User: The target is the ferredoxin subunit of a non-heme iron oxygenase from Chloroflexota.

Target sequence: MSDFRTIATTEQLPPGERIVVTVDENYIAVFNVGGTIYAIEDACTHDDGPLAEGMLIEDADNPKIECDRHGATFELKTGKPTFPAVVPIKRYPVRIEGNTIQIDVQSPY

Starting antibody Fv, with VH and VL each numbered sequentially: VH: QVQLQESGPGLVKPSETLSLTCTVSGYSITSGYDWNWIRQPFGKGLEWMGYISYKGYTYFNPSLKNRVTISRDTSKNQFSLKLSSVTAADTAVYYCARNGELKRLKYWGQGTTVTVSS VL: DIQMTQSPSSLSASVGDRVTITCRASQDIFDSLNWYQQKPGKAPKLLIYYADNLESGVPSRFSGSGSGTDYTFTISSLQPEDIATYFCQQQLYRPPTFGGGTKLEIK

Here is the predicted structure of the unmutated complex.
Amino acid sequence: MSDFRTIATTEQLPPGERIVVTVDENYIAVFNVGGTIYAIEDACTHDDGPLAEGMLIEDADNPKIECDRHGATFELKTGKPTFPAVVPIKRYPVRIEGNTIQIDVQSPY
Amino acid sequence: QVQLQESGPGLVKPSETLSLTCTVSGYSITSGYDWNWIRQPFGKGLEWMGYISYKGYTYFNPSLKNRVTISRDTSKNQFSLKLSSVTAADTAVYYCARNGELKRLKYWGQGTTVTVSS
Amino acid sequence: DIQMTQSPSSLSASVGDRVTITCRASQDIFDSLNWYQQKPGKAPKLLIYYADNLESGVPSRFSGSGSGTDYTFTISSLQPEDIATYFCQQQLYRPPTFGGGTKLEIK
């Protein structure tokens, strides 16, 4: 079952910005990297640290977020971690409808 | 039935650190949820100060980030607030609270009044 | 941070009156708005979530409406036990933020 929820407009999340949103039981970090929107669980799988507080590593082809506690990184496109994390982060499907940014909170991948 | 109770000094001198403890019964603070501090200056609205999660990570209101620390003592089932460099503007009722399943602040302590005065 | 502007700051009404309180967010919060009741000397109690959903056990005289940036809380027929301060709160964007409150008194 998909459940797309509007969480921002495109004007509210310009390139290079991030927000954290609360949808039902989830904290979700949302990043605009060069016009592409990524939505991920706001918790490092190694130490549960808030990923939205971390450093964005802006690789044009492979953007990553670095957890600020123990330095695990996660690819925003795939969720793939680096040591010390071994479990990928949850990602949420993103949809742009008109000027709205929507995430599907029921279909993490 | 989860219950929360704030404790700590009711009077704190300017420039010192405000320190409060929330004692939790009926639920272990390591078993789930976020464990929050909220304050309410007299006659004013509520201000969310931050939380410590059941796994121990913290998040603080950016407006207070340089002054606030939240910690826990899991053996006593307690979590604590420290607010440094207080001024009269920090005089308020302070509440601890736990969220429900949908992150809404549902279970609150009774509140404790802290006055910042010489 | 999302600023929540609540009005009026206080009001007096008679038992049986319809009471309306408004809340404005500084930007669209997509219906992620809660209403709390705080009786004197007590902690807040959640009444309404997601703009118009009654929390379990809340009397049906309480209701919420609105969308976008403008939200309204209504008591259809004021009762003596409704003496309280009422707060709105947005929950979509962290940090969660509250309105300044409306102190409701009975004439």

Reply: All structures and binding effects here come from computation, not measurement.

User: The first step puts tyrosine in place of VL Leu92 and glycine in place of VL Tyr93, both in CDR-L3. The leucine contacts target Ile7 and Val21 and hydrogen-bonds to Thr22, backbone to backbone. The tyrosine lies against Val21 and bonds to the Ile7 backbone. What happens?

Reply: Predicted binding is much weaker, with no reliable bound structure. The pair may disrupt the fit against these hydrophobic strand residues, but neither substitution can be blamed individually.

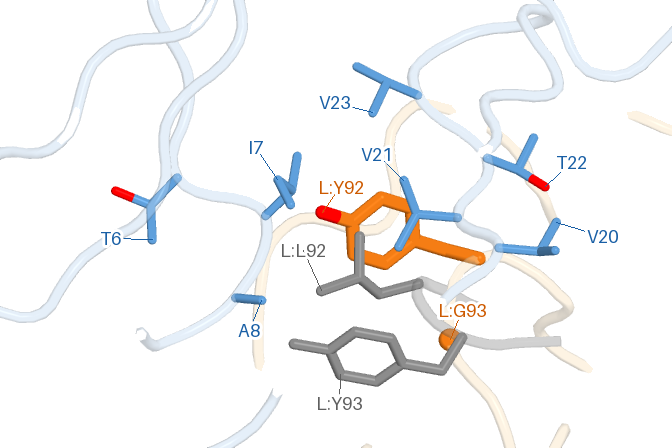
Tyrosine at VL 92 and glycine at VL 93 near target Ile7, Val21 and Thr22, with old side chains gray, new ones orange and target residues blue. Only one of the repeated predictions is pictured each time, with dashes for its possible hydrogen bonds; the text counts only contacts that most of the models share.

User: What about glycine in place of VH Tyr57, which rests against target Asp48 from CDR-H2?

Reply: That is predicted to boost binding, and it becomes the template. The glycine backbone hydrogen-bonds to Asp48, as does VH Ser53, while the VH Leu102 backbone gains a bond to target Glu25. Removing the ring probably lets the loop settle closer to the aspartate.

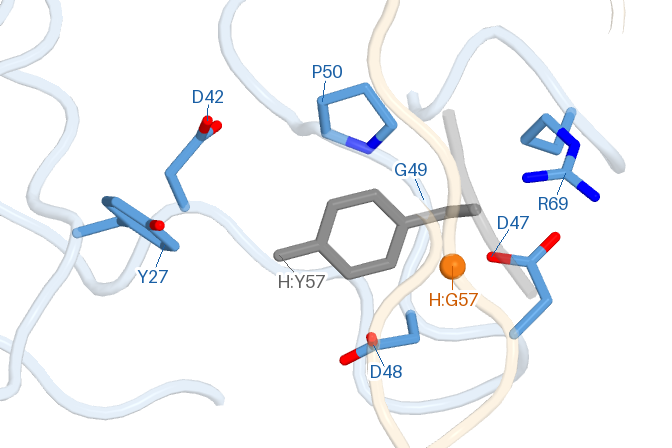
Glycine at VH 57, with target Asp47, Asp48 and Pro50.

User: VL Tyr93 now hydrogen-bonds to target Gln12 as well as the Ile7 backbone, and still touches Val21. How does arginine fare in its place?

Reply: It is computed to be strongly unfavorable, and the complex cannot be modelled with confidence. A long, charged side chain may be hard to accommodate beside Ile7 and Val21.

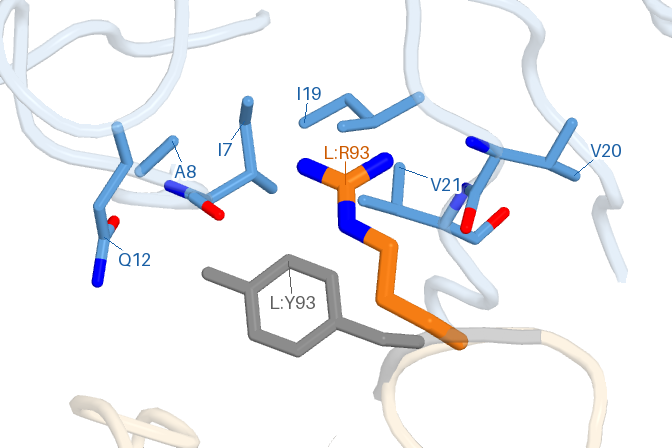
Arginine at VL 93, overlaid on the template's pose, near target Ile7, Gln12 and Val21.

User: And glutamate in place of VH Lys103, the CDR-H3 residue lying against target Thr22, Glu25 and Tyr27?

Reply: Predicted affinity is far lower, and no dependable pose emerges. Reversing the charge next to target Asp24 and Glu25 probably creates repulsion.

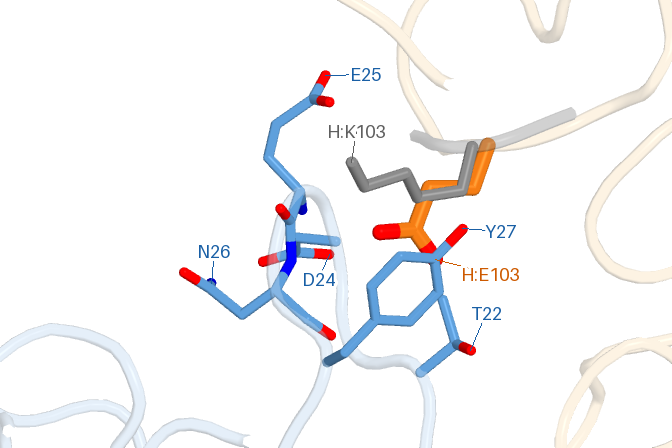
Glutamate at VH 103, overlaid on the template's pose, near target Asp24, Glu25 and Tyr27.

User: In CDR-L1, VL Phe30 covers target Thr6, Ile7 and Ala8. What does leucine do in its place?

Reply: It is predicted to diminish binding sharply, leaving the pose uncertain. Leucine is also hydrophobic, but may lack the broad, flat face needed to cover this stretch of strand.

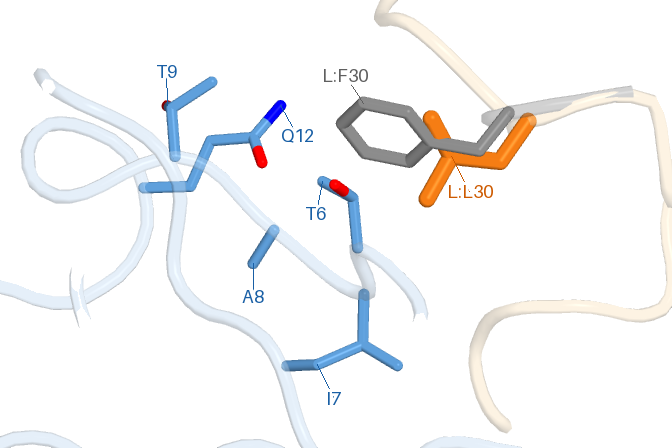
Leucine at VL 30, with target Thr6, Ile7 and Ala8.

User: Next is lysine in place of VH Gly57, whose backbone bonds to target Asp48.

Reply: Predicted binding is weaker, so glycine stays. Lysine reaches the backbone of target Asp42 and touches Ala43, Asp48 and Pro50, but the hydrogen bonds to Asp48 from this position and VH Ser53 disappear. Since glycine also outranks tyrosine, a close approach seems to matter more than side-chain contact.

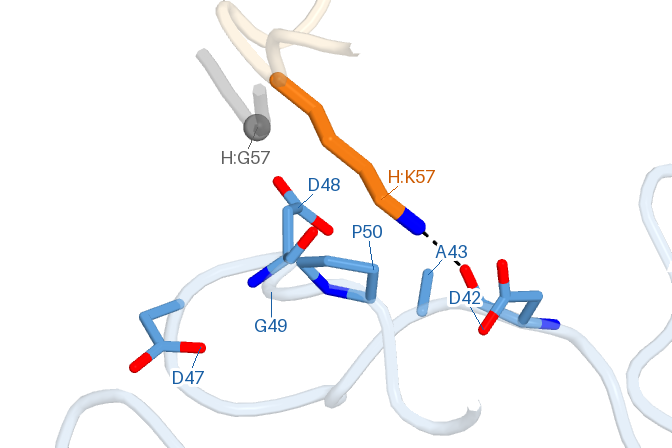
Lysine at VH 57, with target Asp42, Ala43, Asp48 and Pro50.

User: How about arginine in place of VH Tyr51, which sits against target Tyr27 in CDR-H2?

Reply: The substitution is computed to be unfavorable. Arginine only grazes Tyr27, and the VH Leu102 backbone loses its bond to target Glu25. Contact between the aromatic rings probably helps seat VH.

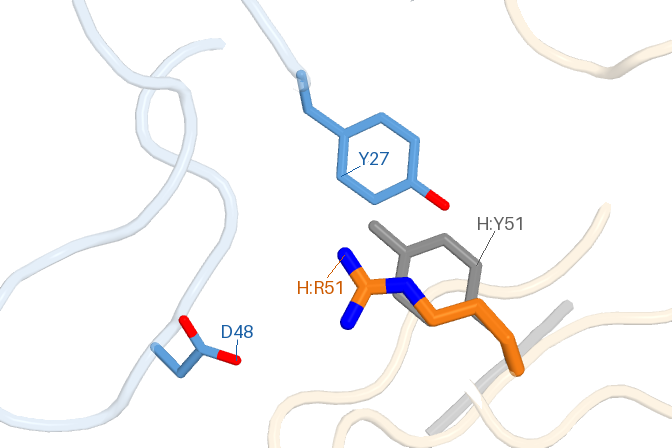
Arginine at VH 51, with target Tyr27 and Asp48.

User: VL Gln91, in CDR-L3, only brushes target Thr22. What if methionine takes its place?

Reply: That is predicted to be very damaging. Methionine has just as little contact with Thr22. VH Thr58 gains a hydrogen bond to target Arg69, while VH Leu102 loses its bond to Glu25. These shifts do not readily explain so large an effect.

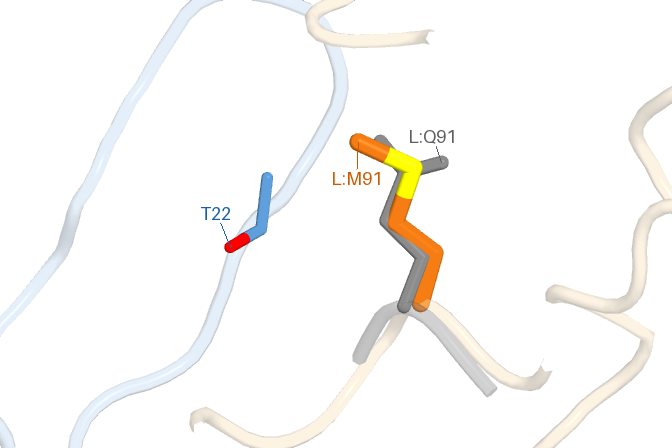
Methionine at VL 91, with target Thr22.

User: And lysine in place of VH Tyr59, the CDR-H2 residue resting on target Pro50?

Reply: Predicted affinity is lower. Lysine keeps the Pro50 contact but makes no salt bridge with the nearby acids, and the bond from VH Leu102 to target Glu25 is lost. It apparently gives up the ring's surface without gaining a partner for its charge.

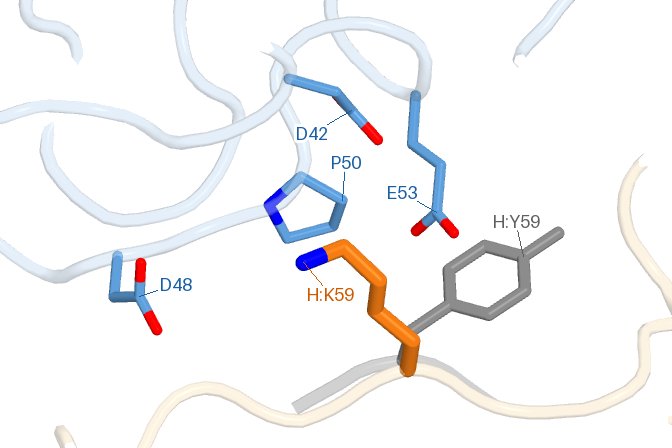
Lysine at VH 59, with target Asp42, Asp48, Pro50 and Glu53.

User: VH Leu102, in CDR-H3, touches target Asp24 and bonds to Glu25 through its backbone. What does lysine do in its place?

Reply: It is predicted to be advantageous and joins Gly57 in the template. Lysine keeps those interactions and adds a salt bridge with Asp24, while VL Tyr93 picks up target Ile19. A positive charge likely suits this acidic loop better than plain hydrocarbon does.

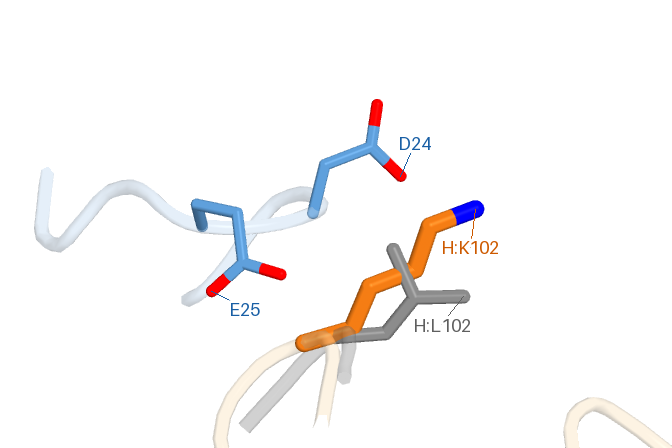
Lysine at VH 102, with target Asp24 and Glu25.

User: What about valine in place of VL Tyr93, which contacts target Ile19 and Val21 and bonds to Gln12 and the Ile7 backbone?

Reply: Valine is predicted to be tolerated, with essentially no change, and the template keeps tyrosine. The hydrogen bonds vanish, and valine only skims target Val20 and Val21. Those bonds therefore look dispensable in this template, which suggests that arginine's problem is its charge or shape.

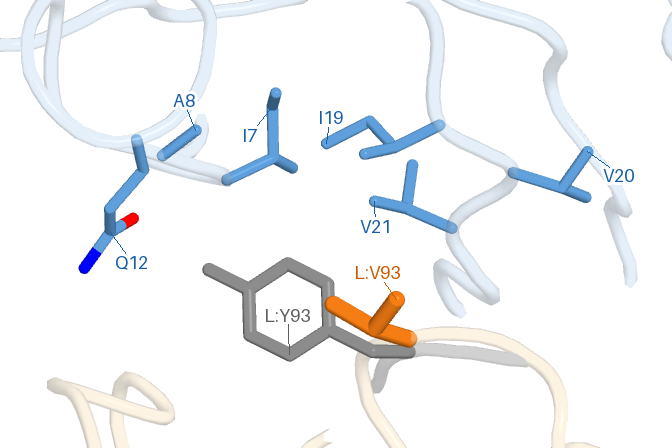
Valine at VL 93, with target Ile7, Gln12, Val20 and Val21.

User: Now take phenylalanine in place of VH Tyr51, against target Tyr27, together with tyrosine in place of VH Lys102, which bridges to Asp24 and bonds to Glu25.

Reply: Together they are predicted to diminish binding greatly. Phe51 still meets Tyr27, and Tyr102 touches Asp24, but the salt bridge and the Glu25 bond are gone. VH Tyr59 trades contact with target Glu53 for a bond to the Asp42 backbone, and VL Tyr93 leaves Ile19. The lost charge is a plausible cause, though neither substitution is tested alone.

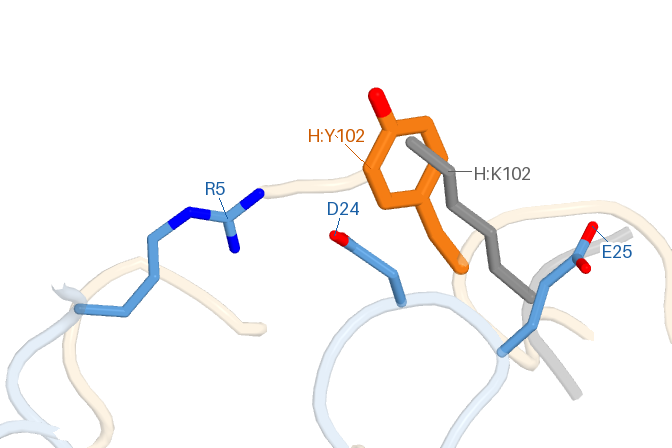
Tyrosine at VH 102, with target Arg5, Asp24 and Glu25.

User: How does isoleucine fare in place of VL Phe30, over target Thr6, Ile7 and Ala8?

Reply: Predicted binding is far weaker. Isoleucine reaches Thr6 and Ile7 but misses Ala8. Although VL Gln91 gains a backbone bond to target Thr22, VL Leu92 loses Ile7 and VH Lys102 loses its salt bridge. Taken with leucine, this suggests that the site needs the aromatic ring.

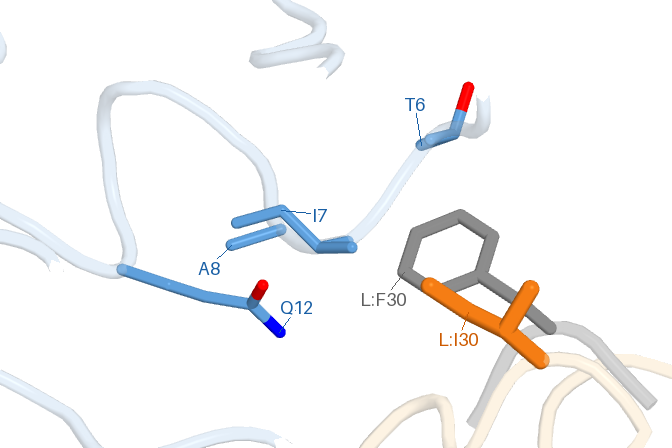
Isoleucine at VL 30, with target Thr6, Ile7 and Ala8.

User: And phenylalanine in place of VL Leu92, which lies on target Ile7 and Val21 and pairs with the Thr22 backbone?

Reply: Predicted affinity is lower. Phenylalanine keeps those contacts and adds target Val23, and VL Gln91 bonds to Thr22. However, VL Phe30 loses Ala8, VL Tyr93 loses its Gln12 bond, and VH Lys102 sits less snugly against Asp24. The larger ring may push its neighbors out of position.

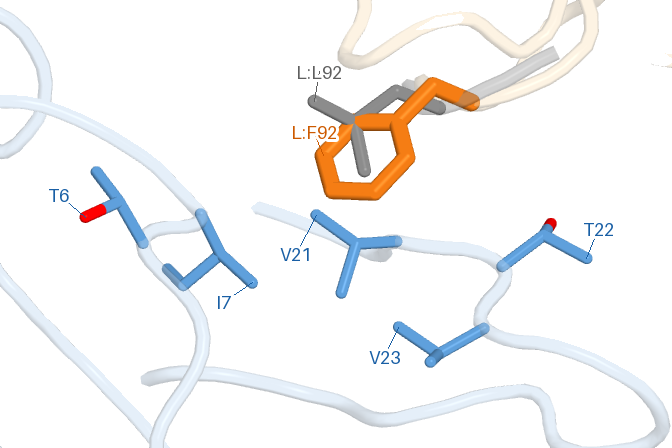
Phenylalanine at VL 92, with target Ile7, Val21, Thr22 and Val23.

User: VH Lys55, in CDR-H2, leans on target Asp48. What does arginine do in its place?

Reply: Predicted binding is about the same, so lysine stays. Arginine keeps the contact and forms a salt bridge with Asp48. That may add little where a positive charge is already close by.

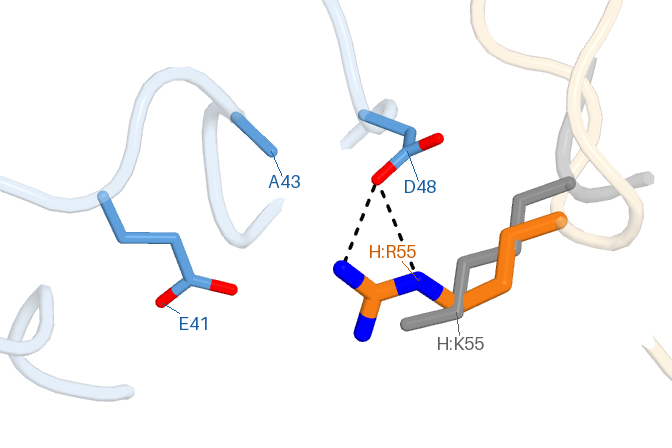
Arginine at VH 55, with target Glu41, Ala43 and Asp48.

User: What about arginine in place of VH Tyr59, which touches target Pro50 and Glu53, along with proline in place of VL Asp28, a CDR-L1 residue that just grazes Gln12?

Reply: The pair is computed to be favorable, and both enter the template. Arg59 stays on Pro50, makes a salt bridge with Asp42, and bonds to the backbones of Asp42 and Asp48. Its guanidinium group may reach partners that lysine cannot. Pro28 remains at the fringe of Gln12, but neighboring VL Gln27 now bonds to that residue. Either substitution, or both, could account for the gain.

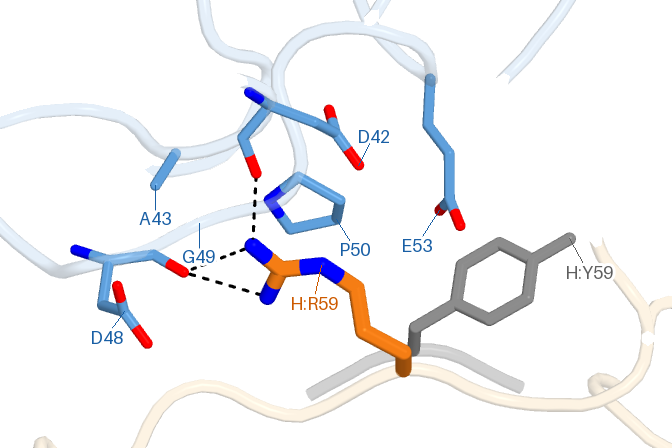
Arginine at VH 59, with target Asp42, Asp48, Pro50 and Glu53.

User: Consider glutamate in place of VH Asp34, the CDR-H1 residue that touches and hydrogen-bonds to target Tyr27, plus arginine in place of VH Lys55, against Asp48.

Reply: Predicted affinity is essentially unchanged, and neither is carried forward. Glu34 keeps the interactions with Tyr27, Arg55 bridges to Asp48, and VH Lys65 bridges to target Glu53. Both substitutions preserve charge, and the added salt bridges may be too exposed to water to contribute much.

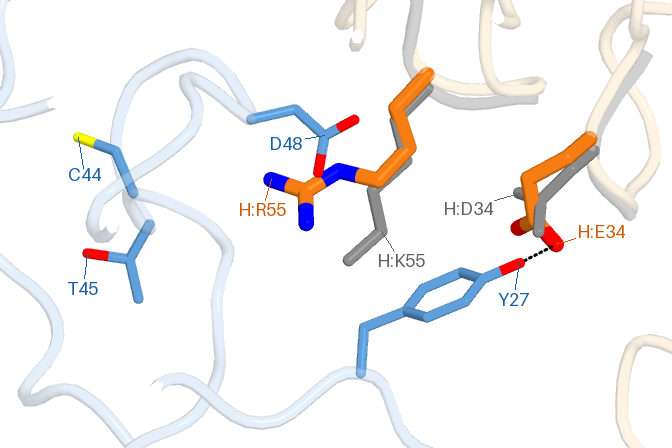
Glutamate at VH 34 and arginine at VH 55, with target Tyr27 and Asp48.

User: Which design is best overall?

Reply: It is the template carrying VH Gly57, Arg59 and Lys102 with VL Pro28. Its interface is modelled with confidence, and its predicted binding is much stronger than that of the starting antibody.

Final sequence: VH: QVQLQESGPGLVKPSETLSLTCTVSGYSITSGYDWNWIRQPFGKGLEWMGYISYKGGTRFNPSLKNRVTISRDTSKNQFSLKLSSVTAADTAVYYCARNGEKKRLKYWGQGTTVTVSS VL: DIQMTQSPSSLSASVGDRVTITCRASQPIFDSLNWYQQKPGKAPKLLIYYADNLESGVPSRFSGSGSGTDYTFTISSLQPEDIATYFCQQQLYRPPTFGGGTKLEIK

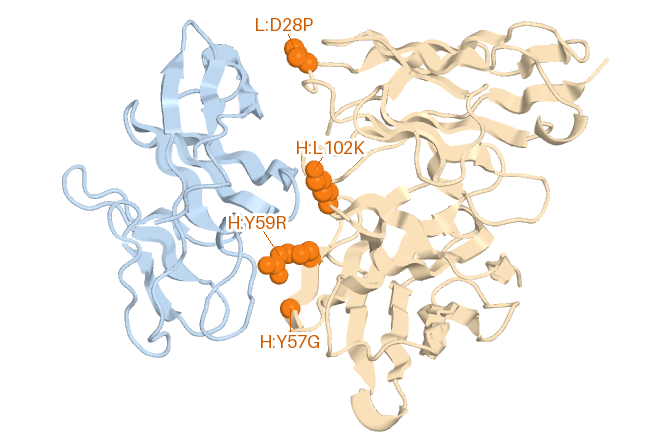
The whole final complex, with the target pale blue, the binder pale orange and side chains that differ from the start as orange spheres.

User: What does this target want from a binder?

Reply: Over the target's strands, the predictions favor a well-fitted hydrophobic surface: an aromatic ring at VL 30 across Thr6 to Ala8, and leucine at VL 92 against Ile7 and Val21, with its backbone paired to Thr22. VL 93 accepts tyrosine or valine, and VL Gln91 is best retained. Target Tyr27 is met by the ring of VH Tyr51 and an acid at VH 34.

At the acidic loops, they favor well-placed positive charges, with lysines at VH 102 and 103 beside Asp24 and Glu25. Arginine at VH 59 joins VL Arg94 at Asp42, though its support comes only in combination with VL Pro28. Near Asp48, VH 55 takes lysine or arginine, while glycine at VH 57 allows close hydrogen bonding.

The predictions argue against an acid at VH 103, leucine or isoleucine at VL 30, extra bulk at VL 92, and methionine at VL 91. They also disfavor arginine at VH 51 or VL 93 and lysine at VH 57 or 59, so even on this acidic target, added positive charge appears to help only where it fits.